Side-chain swaps in a minibinder against a cupin protein

The target is a cupin type-2 domain-containing protein from Actinomycetota.

Target sequence: MAVNVVDPKKERTTTTPAGTMTALATPTSGSHQLSTWRVRMEPGSTSPEHRIDRDQVWMPVTGGFEVTVDGRTAEVTTGQAVTIPADSLRRVRTGTAPGEALVCMVPGGHASVPGKDGTMPLPWAE

Starting binder sequence: NLFQKSMKKLSPEEKQIAKELMEKYLKGGFNEDDPDDDPAGKAWYVKLLMALVKKEAARRRAARQQQ

Computed backbone of the complex, before any changes:
């Protein structure tokens, strides 16, 4: 069995006002029990407040992030990791420097936003 | 608005896929007229939806070419 090395691809890259997510190892590329991607957030960026129904682990590789989980805020920087628990209300921000992280999650996670019905899968995680 | 602009750029197939995905995941659609106190959240929704539409359109195109 060949070892499948995944190259980042533009068609697997999603850019939002909050940041740029590029799929790495996901079910589409043969990783059926883990989804991984790279996130980049420019300085002064902020994600919306939202929930995801799977744990996510964020591992910064450049800079750092301010992560708010259910009203509690911590910083995570290069060399560290943070777990954002499933179903928590989360928001991620960068400060004056850009941030880049590797993220992993069990496949099949869906995002939701407070006050709106329904959920959506994450395109970069499939 | 961003949703309307994004929808106009879609092909007829992509528009149909957008409708299917909104029904499946957003329980009756995207409320484009809702005042939004979190503009990043609204734009984020639109970008996620469009990425899912493009991915599904590519999957369907590839399946047709295997015939």
């Amino acid at each position: 069995m060949a070892v499948n090395v995944v190259d980042p691809k533009k068609e697997r890259t999603t850019t939002t006002p909050a940041g740029t997510m590029t799929a790495l190892a996901t079910p589409t590329s043969g990783s059926h029990q883990l989804s991984t991607w790279r996130v980049r957030m420019e300085p002064g960026s902020t994600s919306p407040e939202h929930r995801i129904d799977r744990d996510q682990v964020w591992m910064p590789v450049t800079g750092g992030f301010e992560v708010t989980v259910d009203g509690r805020t911590a910083e995570v920087t290069t060399g560290q990791a943070v777990t954002i628990p499933a179903d928590s209300l989360r928001r991620v921000r960068t400060g004056t420097a850009p941030g880049e992280a590797l993220v992993c999650m069990v496949p099949g996670g869906h995002a939701s936003v407070p006050g709106k019905d329904g959920t959506m899968p994450l395109p970069w995680a499939e | 608005n961003l949703f309307q602009k994004s929808m106009k750029k879609l092909s007829p197939e992509e528009k149909q896929i957008a409708k299917e995905l909104m029904e499946k995941y957003l329980k009756g659609g995207f409320n484009e007229d809702d005042p939004d106190d979190d503009p990043a959240g609204k734009a984020w929704y639109v970008k996620l939806l469009m990425a899912l539409v493009k991915k599904e359109a590519a999957r369907r195109r590839a399946a047709r070419q295997q015939q």

Every structure and effect described here is a computed prediction, not a measurement.

The first variant is Trp44Asn. In the binder's third helix, Trp44 lies against target Thr16, Pro48, His50, Ala111 and Val113. With Trp44Asn in place, predicted binding is weaker than for the starting design. No reliable bound arrangement emerges, perhaps because a small polar amide cannot cover this largely nonpolar patch.

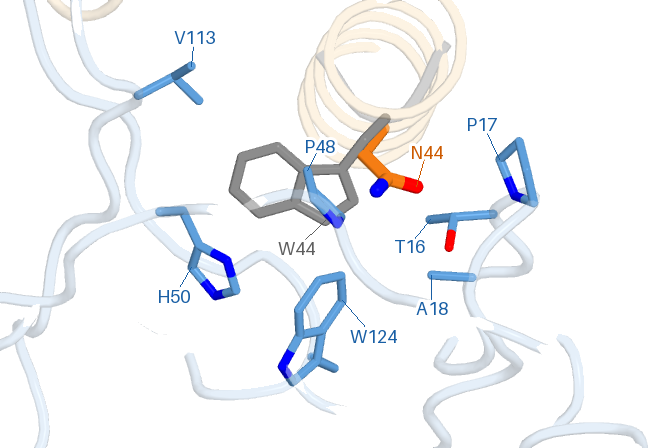
Trp44Asn overlaid on the earlier pose, with the old side chain gray, the new one orange, and target residues including Thr16, Pro48 and His50 blue. Throughout, dashed lines are the polar contacts of just the one model drawn; the text counts only contacts that most of the models share.

Leu49Ser changes a third-helix residue that only grazes target Met120. My read is a probable loss in predicted affinity. The binder's placement becomes uncertain. So slight a contact hardly explains this, though leucine may support the binder's own helix better than serine.

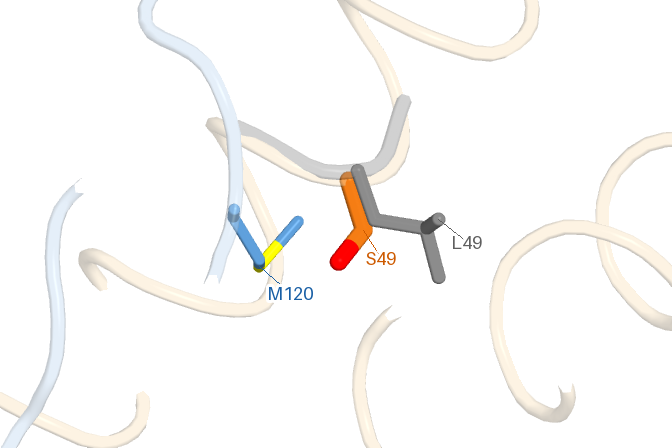
Leu49Ser beside target Met120.

Trp44Met returns to the tryptophan covering the target patch around Pro48 and Val113. Modelled binding is probably indistinguishable from that of the start, and Trp44 stays. Methionine keeps only target Pro48 and His50, while binder Tyr45 and Leu49 gain contacts. Its nonpolar character and those gains may offset the missing ring.

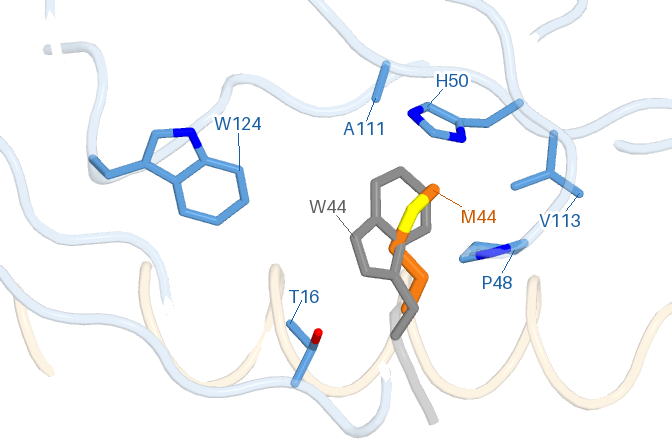
Trp44Met among target Thr16, Pro48, His50, Ala111 and Val113.

Next is Lys27Pro + Tyr45Ile. Lys27, in a binder loop, touches target Asp117 and Gly118. Tyr45, in the third helix, meets target Val113, Lys116 and Met120 and hydrogen-bonds to the Val113 backbone. Carrying both swaps, the modelled complex appears more stable than the start, making this the best design so far. Pro27 retains target Gly118 and Ile45 retains Val113, while binder Leu49 settles against Met120 and binder Ala43 leaves Pro17. Proline may stiffen the loop, or isoleucine may fit more easily, but their effects cannot be separated.

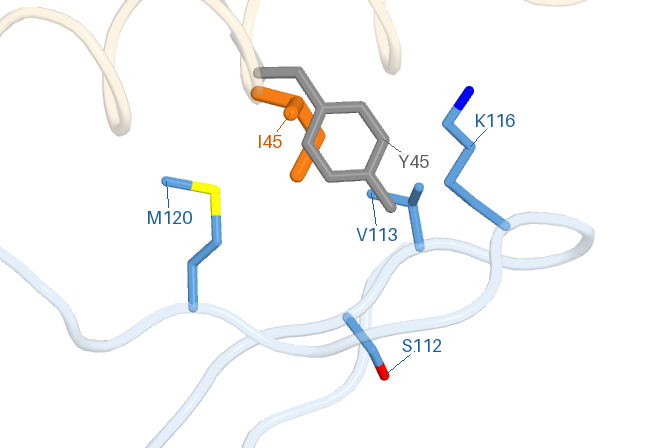
Tyr45Ile with target Ser112, Val113, Lys116 and Met120.

Lys55Arg alters a third-helix lysine that hydrogen-bonds to target Thr28 and touches Glu126. With it in place, binding is predicted to be stronger than for the best design so far, and the swap is kept. Arginine preserves the hydrogen bond, forms a salt bridge with target Glu126, and reaches Pro123 and Arg12. These gains seem to outweigh the nearby positive charge of Arg12.

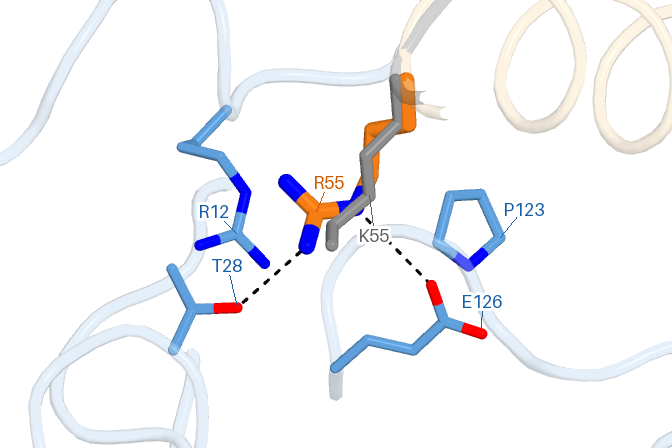
Lys55Arg with target Arg12, Thr28, Pro123 and Glu126.

Tyr25Lys replaces a second-helix tyrosine that rests on target His110, Thr119, Met120 and Pro121, with a backbone-to-backbone hydrogen bond to Thr119. I read this as a likely drop in computed affinity. Lysine merely brushes target Asp117, Gly118 and Thr119, suggesting that a flexible, charged chain cannot replace the ring's packing.

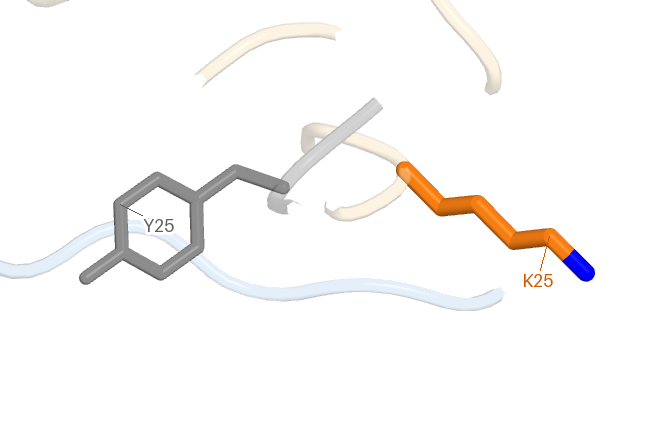
Tyr25Lys with the old binder overlaid on the new pose and no target residue near enough to draw.

Arg55Tyr removes the arginine that pairs with target Glu126 and contacts Arg12, Thr28 and Pro123. The prediction flags it as probably looser than the best design so far. Tyrosine still hydrogen-bonds to Thr28 and touches Arg12 and Glu126, but loses Pro123 and the salt bridge. The missing charge plausibly matters.

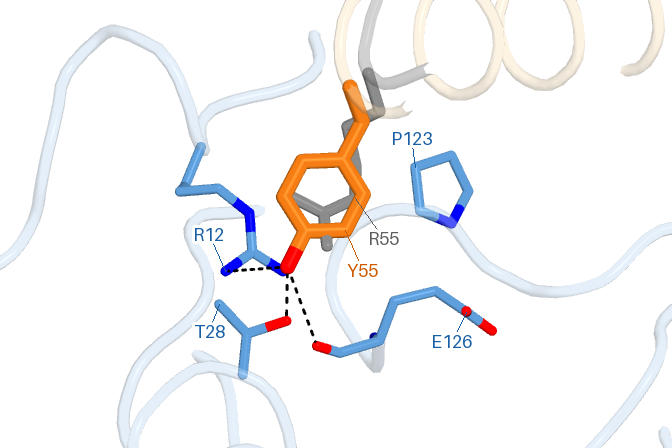
Arg55Tyr with target Arg12, Thr28, Pro123 and Glu126.

Leu48Phe enlarges a third-helix residue lying against target Met120, Pro123 and Trp124. Carrying it, the predicted complex appears less stable than the best design so far. The ring adds target Thr16 and Leu122, but binder Tyr25 loses Met120 and binder Ile45 loses Val113. Extra bulk here may lift other side chains off the target.

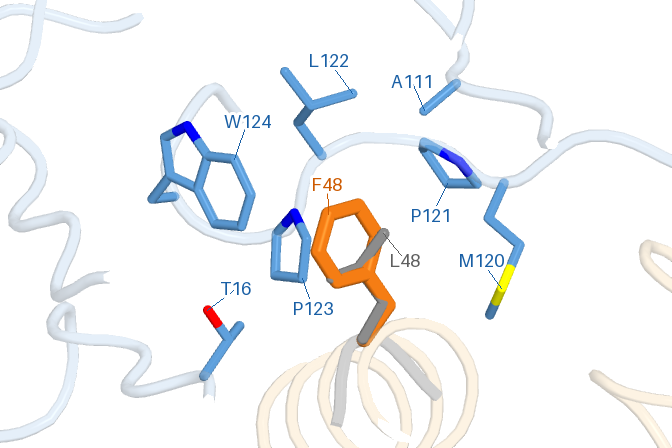
Leu48Phe among target Thr16, Met120, Leu122, Pro123 and Trp124.

Leu48Ile reshapes the same leucine, facing target Met120, Pro123 and Trp124. With isoleucine in place, computed binding is stronger, and this becomes the best design so far. The partners are unchanged, so contacts alone do not explain the gain. Branching nearer the backbone may simply fit better.

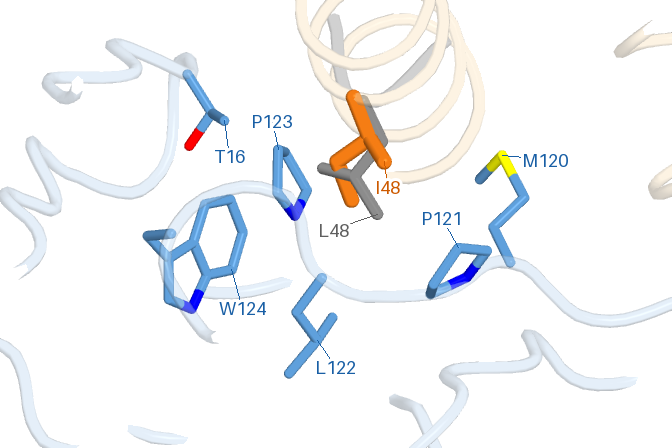
Leu48Ile facing target Met120, Pro123 and Trp124.

Asp37Val replaces a binder loop aspartate that forms a salt bridge with target Lys116. My read is a probable gain in predicted affinity, and the swap is carried forward. Valine nestles against target Gly115 and Lys116. Binder Leu26 now touches that lysine too, and binder Pro27 and Gly29 make backbone hydrogen bonds to it. Giving up a charge pair apparently lets the loop gather around Lys116.

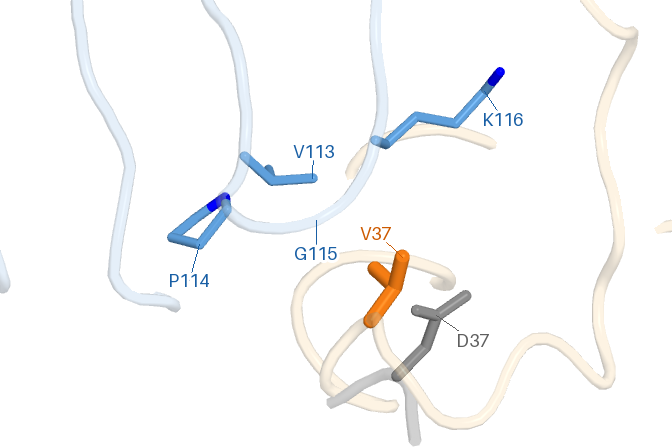
Asp37Val beside target Val113, Pro114, Gly115 and Lys116.

Arg55Asp reverses the charge of the binder residue bonded to target Thr28 and Glu126. This one is flagged as probably far looser in the model than the best design so far. Aspartate pairs with target Arg91 instead, while binder Tyr25 and Pro27 lose contacts. Repulsion from Glu126 may help push the binder into another position.

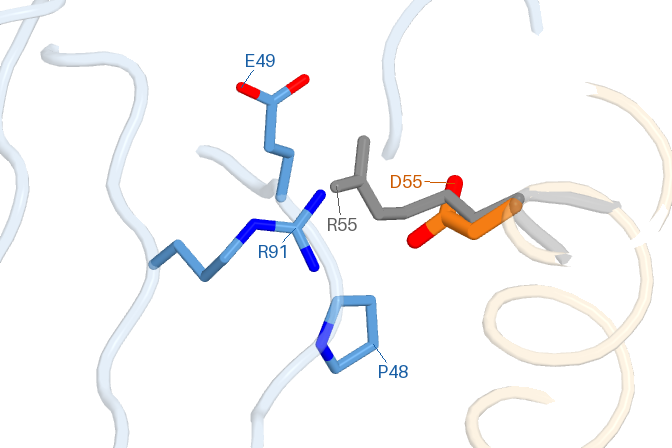
Arg55Asp near target Pro48, Glu49 and Arg91, with the old binder overlaid on the new pose.

Leu52Phe changes a third-helix leucine resting on target Pro121 and Pro123. Carrying it, the computed complex looks less stable than the best design so far. Phenylalanine adds target Leu122 and Glu126, but binder Ala51 leaves Thr14, and binder Arg55 loses Arg12 and Thr28. The ring seems to gain contacts at its neighbors' expense.

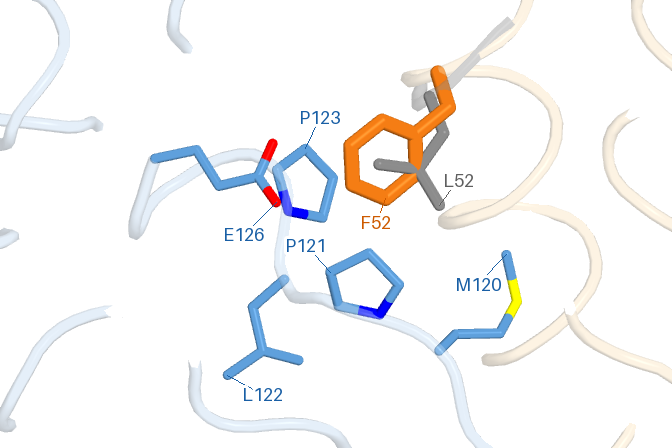
Leu52Phe with target Pro121, Leu122, Pro123 and Glu126.

Tyr25Ile + Leu26Phe alters adjacent binder residues. Tyr25 covers target His110, Met120 and Pro121, and Leu26 touches target Lys116 and Met120. With both swaps in place, expected binding is far weaker than for the best design so far. The binder cannot be placed with confidence. Disturbed packing around Met120 is plausible, but neither swap can be blamed alone.

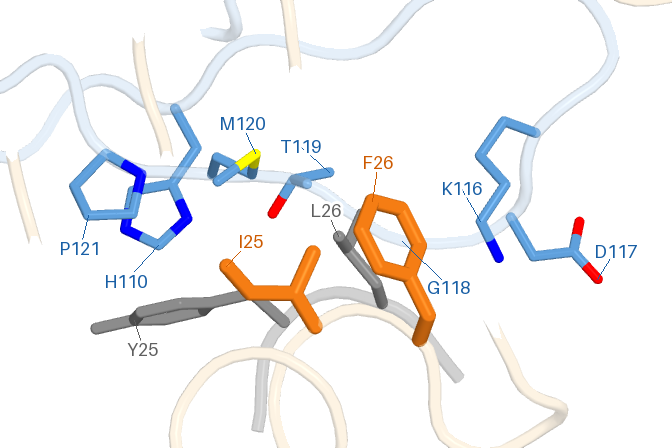
Tyr25Ile + Leu26Phe overlaid on the earlier pose, near target His110, Lys116, Met120 and Pro121.

Tyr25Met changes only the tyrosine over target His110, Met120 and Pro121. I read it as a probable loss in modelled affinity. Methionine keeps Met120, Pro121 and the backbone bond to target Thr119 but misses His110, suggesting that a broad ring spans this surface better than a slender chain.

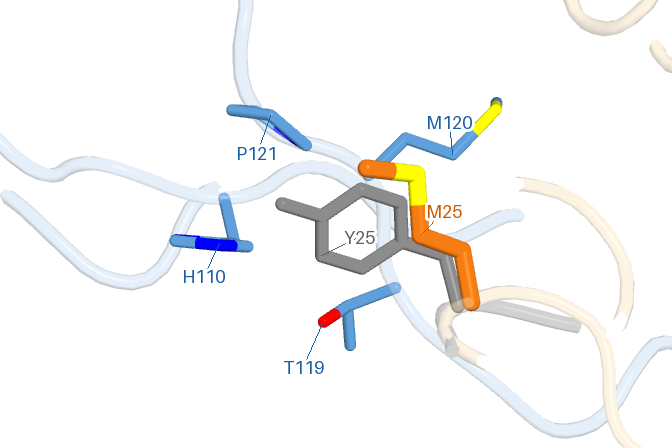
Tyr25Met with target His110, Thr119, Met120 and Pro121.

Gly29Tyr adds a ring where the binder's loop backbone hydrogen-bonds to target Lys116. Predicted binding is probably looser than for the best design so far. Tyrosine touches target Val113 and Lys116, and binder Asp34 pairs with that lysine, but the backbone bonds from binder positions 27 and 29 disappear. Glycine may permit the loop shape those bonds require.

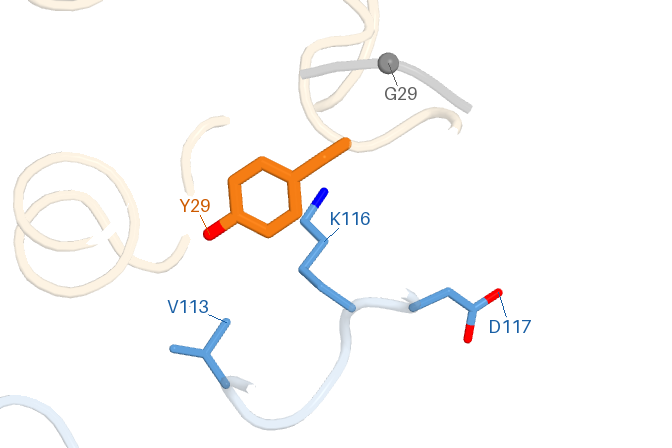
Gly29Tyr near target Val113, Lys116 and Asp117, with the old binder overlaid on the new pose.

Asp34Glu lengthens a binder loop residue that just skims target Gly115. Carrying it, the modelled complex appears about as stable as the best design so far, and Asp34 stays. Glutamate forms a salt bridge with target Lys116 while binder Pro27 loses its bond to that lysine, possibly an even trade.

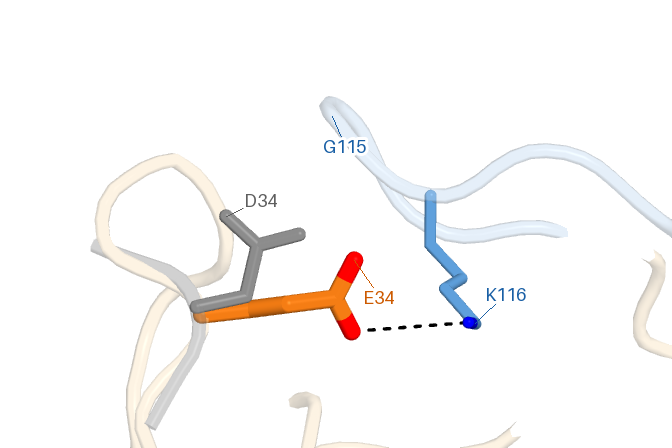
Asp34Glu beside target Gly115 and Lys116.

Ile45Trp enlarges the third-helix residue that sits against target Val113. With it in place, predicted binding is far weaker than for the best design so far. Tryptophan adds target Ala111, Ser112 and Met120, but binder Leu26 loses Lys116 and Met120, and binder Pro27 loses its hydrogen bond. The large ring probably crowds out the binder's own loop.

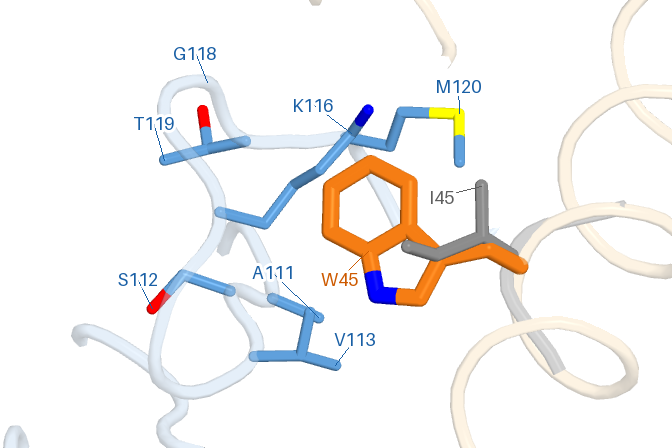
Ile45Trp among target Ala111, Ser112, Val113, Lys116 and Met120.

The best design overall carries Lys27Pro + Asp37Val + Tyr45Ile + Leu48Ile + Lys55Arg and is predicted to bind far better than the start.

Its sequence: NLFQKSMKKLSPEEKQIAKELMEKYLPGGFNEDDPDVDPAGKAWIVKILMALVKREAARRRAARQQQ

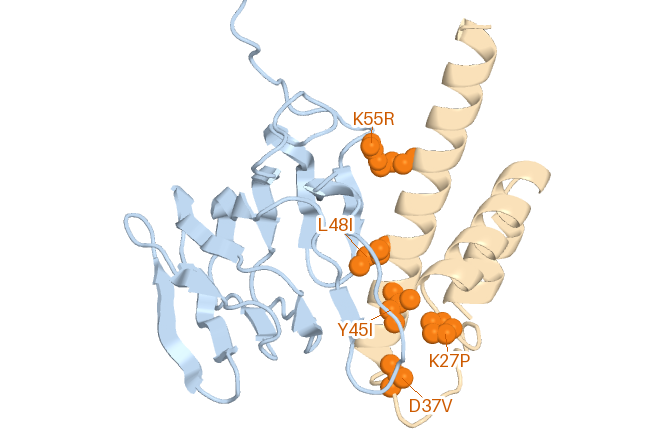
The final complex, with the target pale blue, the binder pale orange and the side chains that differ from the start as orange spheres.

Against this target, the predictions favor a nonpolar face of carefully limited bulk on the binder's third helix. Position 44 suits tryptophan or methionine, against target Pro48 and His50. Binder Ile45, Ile48, Leu49 and Leu52 supply medium-sized aliphatic chains for target Val113 and the stretch from Met120 to Trp124. Farther along the helix, arginine is preferred at 55, where it reaches target Thr28 and Glu126.

Outside that helix, the predictions favor binder Tyr25 across target His110, Met120 and Pro121, and a binder loop whose Leu26, Pro27, Gly29 and Val37 hold target Lys116 through packing and backbone hydrogen bonds. They disfavor small polar residues at binder positions 44 and 49, loss of the ring at 25, a bulky residue at 29 and, especially, negative charge at 55. They also disfavor tryptophan at 45 and phenylalanine at 48 or 52, rings that touch more of the target themselves but cost the binder contacts elsewhere.